# Reading a nanobody interface with shikimate kinase

The starting design is a 116-residue nanobody that sits across the N-terminal segment, the C-terminal helix and the end of a neighbouring helix of its target, shikimate kinase from Acidobacteriota. Every structure and binding effect described here is computed, not measured.

Target sequence: MKELFPRIAITGFMGAGKTSVAEALARALGCEAVDLDRHIVARDGRAIHEIISSEGEARFRAIESRALEELLAQEKAQIIALGGGAWTIERNRAMLAEKGYIAVWLDAPFELCWERILKTDVVRPLARDFESARRLYEQRREIYALATLRVEVEGKSCEALADEIIRAVRT

Starting design: QLQLVESGGGLVQAGGSMRLSCAASGTSNPFAMGWHRQAPGKQRELVAKIFGTYTEYDDSVKGRFTISRDNTKNTVYLQMNSLKVEDTAVYYCAALEFRGKIPLFWGQGTQVTVSS

In silico complex, binder last:
Amino acid sequence: MKELFPRIAITGFMGAGKTSVAEALARALGCEAVDLDRHIVARDGRAIHEIISSEGEARFRAIESRALEELLAQEKAQIIALGGGAWTIERNRAMLAEKGYIAVWLDAPFELCWERILKTDVVRPLARDFESARRLYEQRREIYALATLRVEVEGKSCEALADEIIRAVRT
Amino acid sequence: QLQLVESGGGLVQAGGSMRLSCAASGTSNPFAMGWHRQAPGKQRELVAKIFGTYTEYDDSVKGRFTISRDNTKNTVYLQMNSLKVEDTAVYYCAALEFRGKIPLFWGQGTQVTVSS
């Protein structure tokens, strides 16, 4: 039965469109998608930035890894949209690999990501200004490249990106 | 306990049309589904595959047959147009391993007979 379904984890920088693409995949496949950050918020009761500001990033990463572990143990999530930093944690990559997830990097240009960051009211402690966000983006690219598949985002709808992923997981 | 049940087969004149259905139960919306057919005395052959929303066809049916799915009904269809006597076969629905290369589950089949 596991052989009938690909399991897909979507990674990439903040603002790359991970949740929208995960939702488009879920619609196309007739299944459900889970956004890990939304899952953490539902589980903890605080916004991500509140957790980081009150307890620090290291504590947040521990909470994030525990939430991912619990989600994977439930075996209900076929498609997971990861937060921008979740894939950078080696333990999280190992847990996803053990469960057979195909990791997909949504490779969006920094400028597109930054535009989307600016349009939201969400506080992003790790990317407070253009320079720090740019630095973080460049720092993380080689870790995102550890994903099984790379999909270029620019100029494509979330439906088109979902279709591209669907075609790519066959190989 | 994935179960696949084909329906919609029967007798049709050459040049006619017919739609086959494959209802799945036990598991929702397998990623890769296929239609295969077996003519008398021949090996079962692939006709069409669907992977989520992406489709592939055998050359002998391109432009005449369309595979589609309705995820809300857990059902896959084969619309067959411009039917030829050579399309006569038992048609089988299959759930494939998600990469689409290996049939894992089969339906019982539905007979399609195209008369001249």
């Amino acid at each position: 039965m596991k052989e009938l379904f690909p399991r897909i984890a979507i990674t990439g920088f903040m603002g790359a469109g991970k949740t929208s693409v995960a939702e488009a995949l879920a619609r196309a496949l007739g299944c459900e998608a889970v956004d890990l950050d939304r899952h953490i918020v539902a589980r903890d009761g605080r916004a991500i930035h509140e957790i980081i500001s009150s307890e620090g990033e290291a504590r947040f990463r521990a909470i994030e890894s525990r939430a991912l572990e619990e989600l994977l143990a439930q075996e209900k999530a076929q498609i997971i949209a990861l937060g921008g930093g979740a894939w950078t944690i080696e333990r999280n990559r190992a847990m996803l690999a053990e469960k057979g997830y195909i990791a997909v990097w949504l490779d969006a240009p920094f400028e597109l990501c930054w535009e989307r960051i600016l349009k939201t009211d969400v506080v992003r402690p790790l990317a407070r200004d253009f320079e720090s966000a740019r630095r973080l983006y460049e720092q993380r690219r080689e870790i995102y490249a550890l994903a099984t598949l790379r999909v270029e985002v620019e100029g494509k709808s979330c439906e088109a990106l979902a279709d591209e992923i669907i075609r790519a997981v066959r190989t | 306990q994935l179960q696949l049940v084909e329906s919609g087969g029967g007798l049709v004149q050459a040049g006619g049309s017919m739609r086959l259905s494959c209802a799945a139960s036990g598991t929702s919306n397998p990623f890769a589904m296929g239609w295969h057919r077996q003519a008398p005395g021949k090996q079962r052959e692939l006709v069409a595959k669907i992977f989520g929303t992406y489709t592939e066809y055998d050359d002998s049916v391109k432009g005449r047959f369309t595979i589609s799915r309705d995820n809300t009904k857990n059902t896959v269809y084969l619309q067959m147009n411009s039917l030829k006597v050579e399309d006569t076969a038992v048609y089988y629905c299959a759930a494939l391993e998600f990469r689409g290369k290996i049939p894992l589950f089969w339906g019982q089949g539905t007979q399609v007979t195209v008369s001249s």

Numbering runs sequentially along each chain and follows no antibody scheme. The binder's Phe31 (CDR1) and Phe98 (CDR3) rest on a hydrophobic patch around target Pro6, making backbone hydrogen bonds to target Leu4 and Glu3, respectively. In CDR2, Phe51, Tyr54 and Glu56 gather around target Arg170. Each design is made from the baseline, the best design so far, and compared with it.

## 1. T27V + F51Y + L104K

Q: Does T27V + F51Y + L104K weaken or strengthen the binder's predicted grip?

A: It strengthens it, and all three mutations enter the baseline. Binder Val27 keeps threonine's contacts with target Met1 and Phe5 and adds Leu4, plausibly because a nonpolar side chain suits these greasy neighbours. Binder Tyr51 still leans on target Arg170, while Lys104 has no lasting contact. Elsewhere, binder Phe31 reaches Arg170, Glu97 and Phe98 settle against target Glu3, and binder Glu56 loses its salt bridge. No single mutation can take the credit.

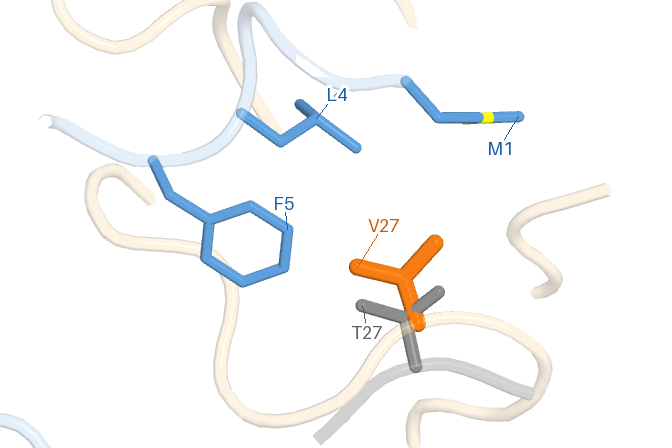
T27V beside target Met1, Leu4 and Phe5, with the old side chain gray, the new one orange and the target's residues blue. Dashes in these pictures mark polar contacts in a single prediction; a bond that most other predictions lack is treated as absent in the text.

## 2. Y51V

Q: How does Y51V alter the way the binder recognises the target?

A: Predicted recognition worsens. Binder Val51 still touches target Arg170, but binder Phe105 loses target Met1. A short, wholly nonpolar side chain may be a poorer partner for arginine than tyrosine is.

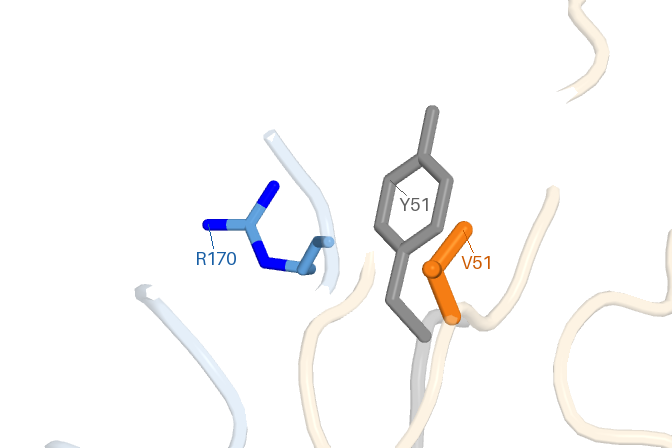
Y51V beside target Arg170.

## 3. Y54W

Q: Does Y54W leave the design binding better or worse than the baseline?

A: Far worse, by prediction. Binder Tyr54 lies against target Arg167, whereas the tryptophan design cannot be placed reliably. The larger ring may not fit along this helix.

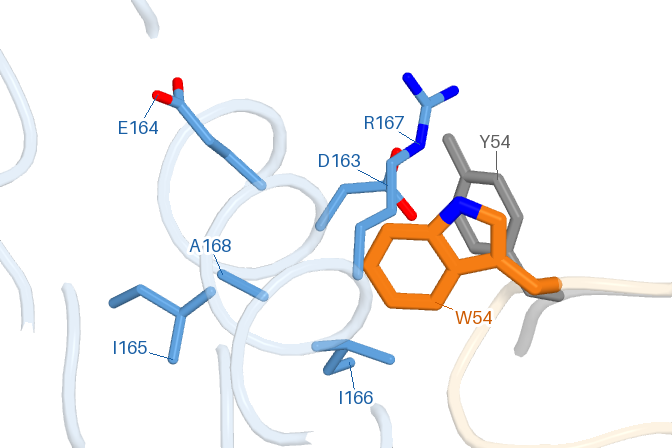
Y54W laid onto the baseline pose, beside target Asp163 through Ala168.

## 4. P30V

Q: Is P30V affinity-enhancing, affinity-reducing or affinity-neutral?

A: It is predicted to be strongly affinity-reducing. Binder Pro30 only grazes target Leu4 and Phe5, so its contacts do not explain why the valine design has no dependable pose. Proline's rigid ring may hold CDR1 in shape.

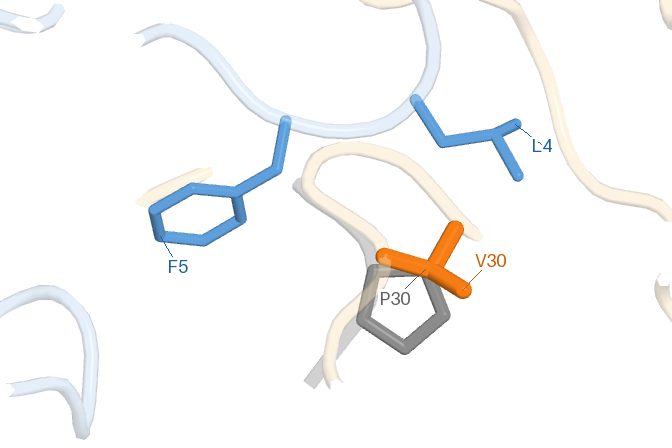
P30V near target Leu4 and Phe5.

## 5. V27T + E97I + F98Y

Q: Would dropping V27T + E97I + F98Y from the panel mean missing a better binder?

A: No, predicted binding falls sharply, and the pose becomes uncertain. In the baseline, binder Val27 and Glu97 touch the target's N-terminal segment, and binder Phe98 covers target Phe5, Pro6 and Ile102. Tyrosine's hydroxyl could be costly on that nonpolar patch, but the three effects cannot be separated.

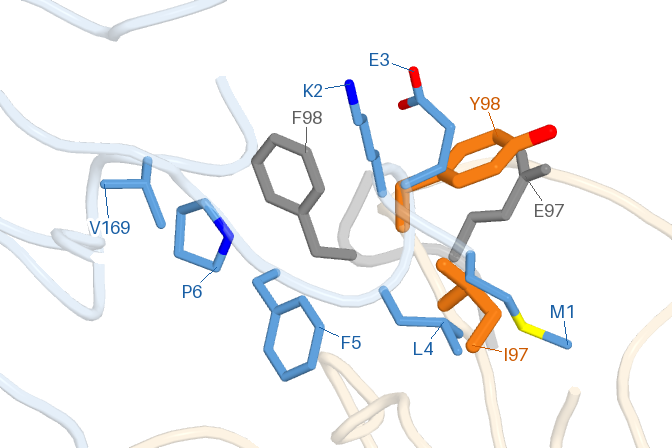
F98Y and E97I laid onto the baseline pose, near target Glu3, Phe5, Pro6 and Val169.

## 6. P30I

Q: Does P30I tighten or loosen the binder's grip?

A: It greatly loosens the predicted grip. Binder Pro30's light touch on target Leu4 and Phe5 gives way to an unresolved pose. Isoleucine and valine both branch close to the backbone and lack proline's ring, which again suggests an effect on loop shape.

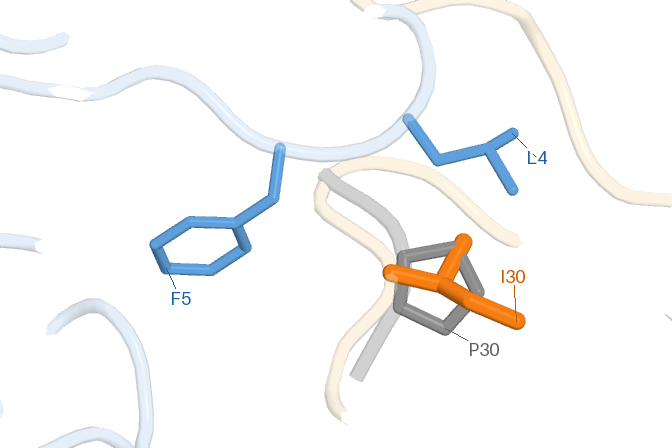
P30I near target Leu4 and Phe5.

## 7. N29H + E97H + R99I

Q: What does N29H + E97H + R99I do to recognition of the target?

A: Predicted recognition becomes much worse. In the baseline, binder Asn29 hydrogen-bonds to the backbone of target Gly30, Glu97 meets target Glu3, and Arg99 brushes the target's C-terminus. The new design has no trustworthy placement. Losing the asparagine's bond is one possible cause among several.

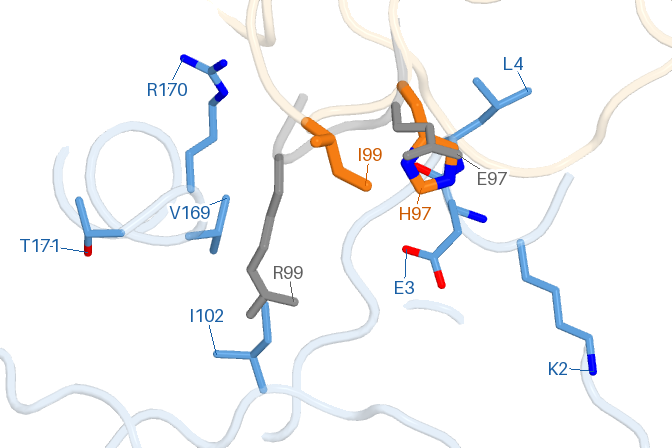
R99I and E97H laid onto the baseline pose, near target Glu3, Ile102 and Val169 through Thr171.

## 8. V27F + Y54D + F105Y

Q: Is binding better or worse than the baseline with V27F + Y54D + F105Y?

A: It is predicted to be far worse, with no clear pose. Binder Val27 and Phe105 normally share target Met1 and Leu4, while Tyr54 rests on target Arg167. Added bulk may crowd the first site, and aspartate removes a broad ring from the second, but neither idea is tested alone.

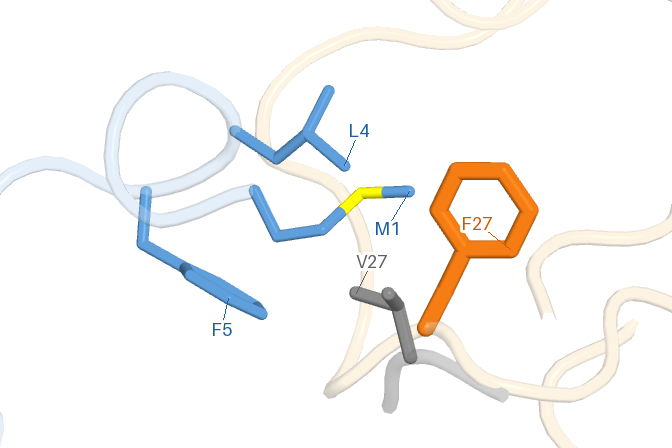
V27F laid onto the baseline pose, beside target Met1, Leu4 and Phe5.

## 9. V27W + Y51E + R99D

Q: Does V27W + Y51E + R99D count as affinity-enhancing, affinity-reducing or affinity-neutral?

A: Strongly affinity-reducing, in the prediction. The mutations put a large ring where binder Val27 meets target Leu4 and Phe5, and two acidic groups near target Arg170. Without a reliable pose, the contacts cannot show which change matters.

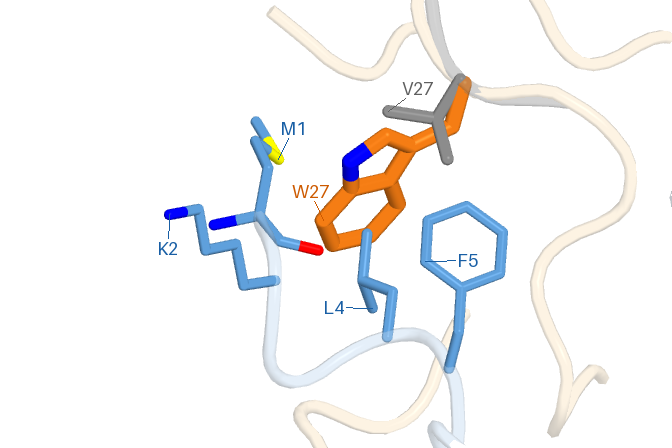
V27W laid onto the baseline pose, beside target Met1, Lys2, Leu4 and Phe5.

## 10. Y51E

Q: Would dropping Y51E from the panel mean missing a better binder?

A: Yes, it is predicted to bind better, and it joins the baseline. Binder Glu51 keeps tyrosine's contact with target Arg170 and adds a salt bridge, the likely source of the gain. Binder Tyr54 also reaches Arg170, although Phe31 loses its packing against target Val169, and Phe98 against target Glu3. The loss in design 9 therefore seems to come from its other mutations or from the combination.

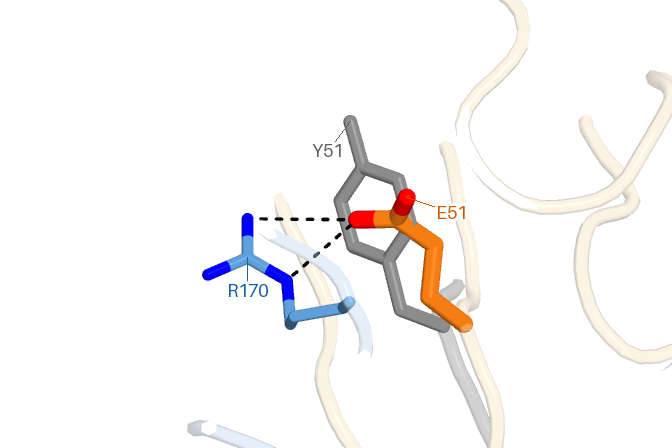
Y51E beside target Arg170.

## 11. F31Y

Q: Does F31Y weaken or strengthen the hold on the target?

A: It severely weakens the predicted hold. Binder Phe31 nestles among target Pro6, Leu29, Ile166 and Arg170, but with tyrosine no convincing complex emerges. The only addition is a hydroxyl, which suggests that this largely hydrophobic pocket lacks either room or a hydrogen-bond partner for it.

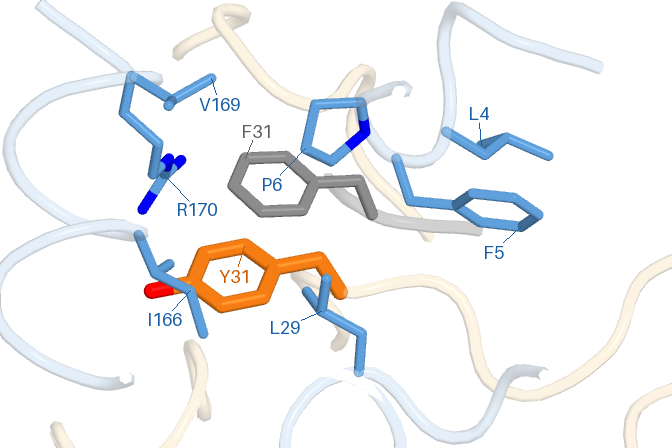
F31Y among target Leu4, Pro6, Leu29, Ile166 and Arg170.

## 12. F98V

Q: How does F98V change recognition of the target?

A: Modelled recognition worsens. Binder Val98 keeps the backbone hydrogen bond to target Glu3 and the contacts with Phe5 and Pro6, and it gains Leu4, but it no longer reaches Ile102 or Val169. The ring probably bridges parts of the target that valine cannot span. Binder Glu97 also comes close to the like charge of target Glu3.

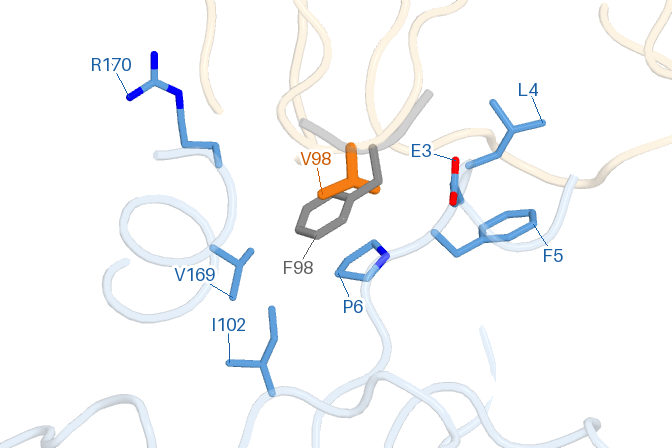
F98V among target Glu3 through Pro6, Ile102 and Val169.

## 13. F31M + Y54L + F105M

Q: Does F31M + Y54L + F105M bind better or worse than the baseline?

A: Much worse, as computed, and its position is uncertain. The binder gives up three rings: Phe31 in the pocket by target Leu29, Tyr54 on target Arg167 and Arg170, and Phe105 on target Leu4. The replacements are all hydrophobic, so shape may matter at one or more of these sites.

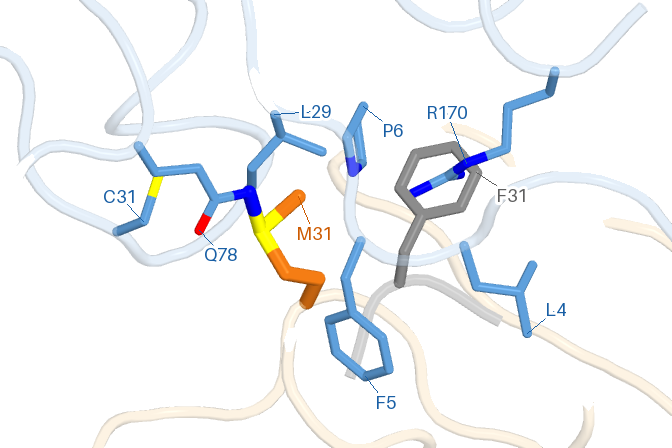
F31M near target Leu4, Phe5, Pro6, Leu29 and Arg170.

## 14. E51D + E97T + F98Y

Q: Is E51D + E97T + F98Y likely to enhance affinity, reduce it or leave it alone?

A: It sharply reduces predicted affinity and leaves no settled pose. Binder Asp51 may be too short to reproduce the salt bridge to target Arg170, and Thr97 changes the side chain facing target Glu3. F98Y recurs from design 5, but again with other mutations, so its role stays unproven.

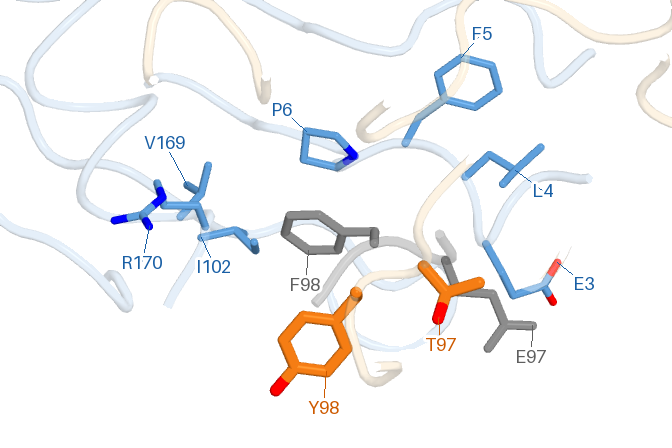
F98Y and E97T laid onto the baseline pose, near target Glu3, Phe5, Pro6 and Ile102.

## 15. F31Y + L96A + F105Y

Q: Would leaving out F31Y + L96A + F105Y mean overlooking a better binder?

A: No, expected binding declines steeply, with no credible pose. In the baseline, binder Phe105 rests on target Leu4, which binder Leu96 only skims. F31Y alone causes a large loss in design 11, so it could account for this one, and the other two mutations do not rescue it.

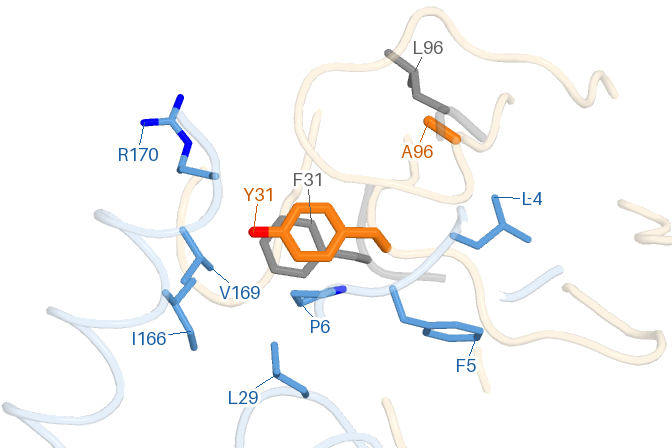
F31Y and L96A laid onto the baseline pose, near target Leu4, Pro6, Leu29 and Ile166.

## 16. V27T + F31Q + F98Y

Q: Is the grip weaker or stronger with V27T + F31Q + F98Y?

A: The predicted grip is far weaker. Binder Val27, Phe31 and Phe98 together cover target Leu4, Phe5 and Pro6, and each mutation brings a polar group to that oily surface. The cost of burying those groups may explain why no reliable pose remains, though their separate shares are unknown.

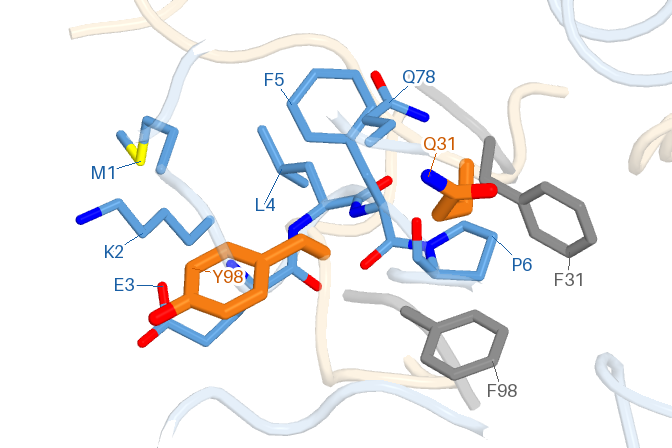
F98Y and F31Q laid onto the baseline pose, near target Met1 through Pro6 and Gln78.

## 17. S28P

Q: How does S28P affect the way the binder recognises the target?

A: Predicted recognition is essentially unchanged, and the baseline keeps serine. Binder Ser28 lightly touches target Phe5 and Gly30, while proline brushes only Phe5. Binder Thr53 also loses contact with target Ala28. Position 28 seems peripheral enough to tolerate the swap.

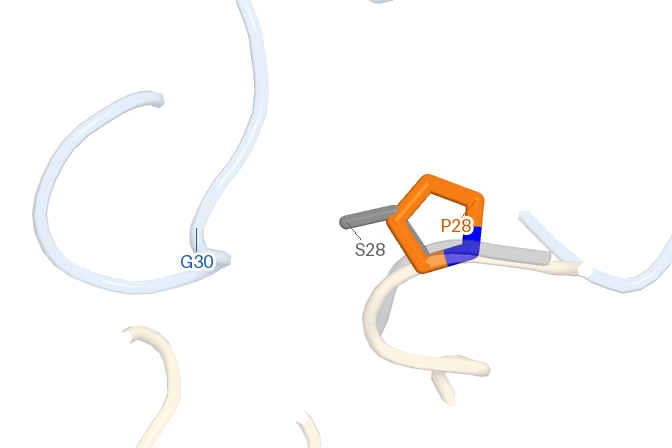
S28P near target Gly30.

## 18. R99Y

Q: Does R99Y leave binding better or worse than the baseline?

A: Predicted binding is far worse. Binder Arg99 hydrogen-bonds to the backbone of target Val169 and lies against Thr171, whereas the tyrosine design cannot be positioned with confidence. A flexible, positive side chain may suit the exposed carbonyls at a helix's C-terminal end better than a stiff, neutral ring does.

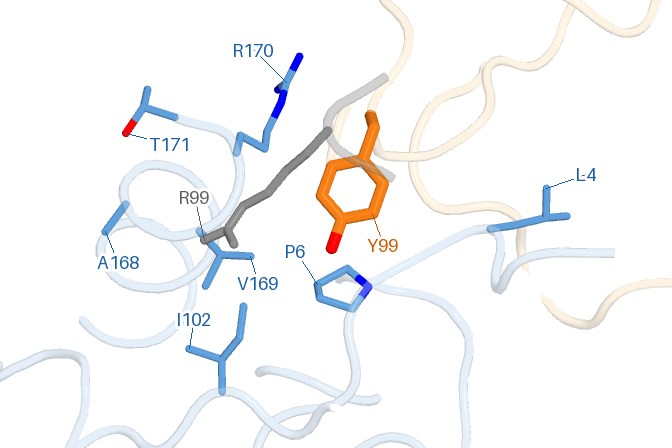
R99Y near target Ile102, Val169, Arg170 and Thr171.

## The best design and what the target favours

Design 10 is the best overall, carrying T27V + F51E + L104K relative to the start. It is predicted to bind better than the starting design, and its interface is modelled with confidence.

Final design: QLQLVESGGGLVQAGGSMRLSCAASGVSNPFAMGWHRQAPGKQRELVAKIEGTYTEYDDSVKGRFTISRDNTKNTVYLQMNSLKVEDTAVYYCAALEFRGKIPKFWGQGTQVTVSS

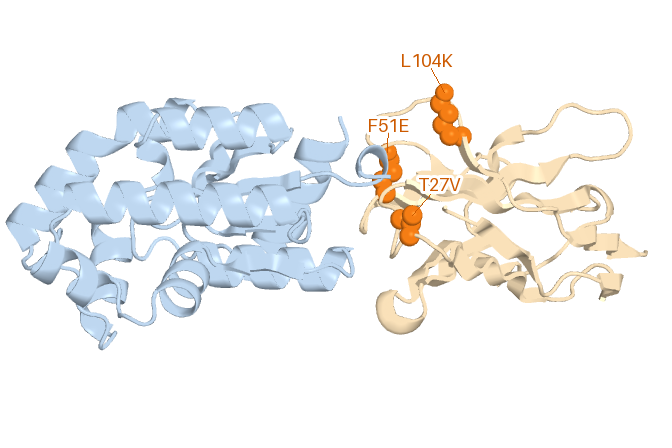
The whole final complex, with the target pale blue, the binder pale orange and the side chains changed by T27V + F51E + L104K as orange spheres.

The predictions favour a hydrophobic centre built on binder Phe31 and Phe98, whose backbones bond to the target's N-terminal segment while their rings flank target Pro6. Binder Val27 and Phe105 extend that cover over target Leu4, although neither position is tested alone. Binder Pro30 appears to support the arrangement despite making little contact.

Along the target's C-terminal helix, they favour glutamate at binder position 51, which joins Glu56 in salt-bridging target Arg170 in the final model. They also favour keeping binder Tyr54 against target Arg167 and Arg170, and binder Arg99 at the helix end. Binder Asn29, Thr53 and Asn71 complete the rim with hydrogen bonds to target Gly30, Asp163 and Ala28, respectively.

The clearest binder changes to avoid, according to the predictions, are a hydroxyl on the ring at 31, valine at 51 or 98, valine or isoleucine at 30, tryptophan at 54 and tyrosine at 99. Tyrosine at 98 and large rings at 27 are also suspect, but that evidence comes only from combined mutations.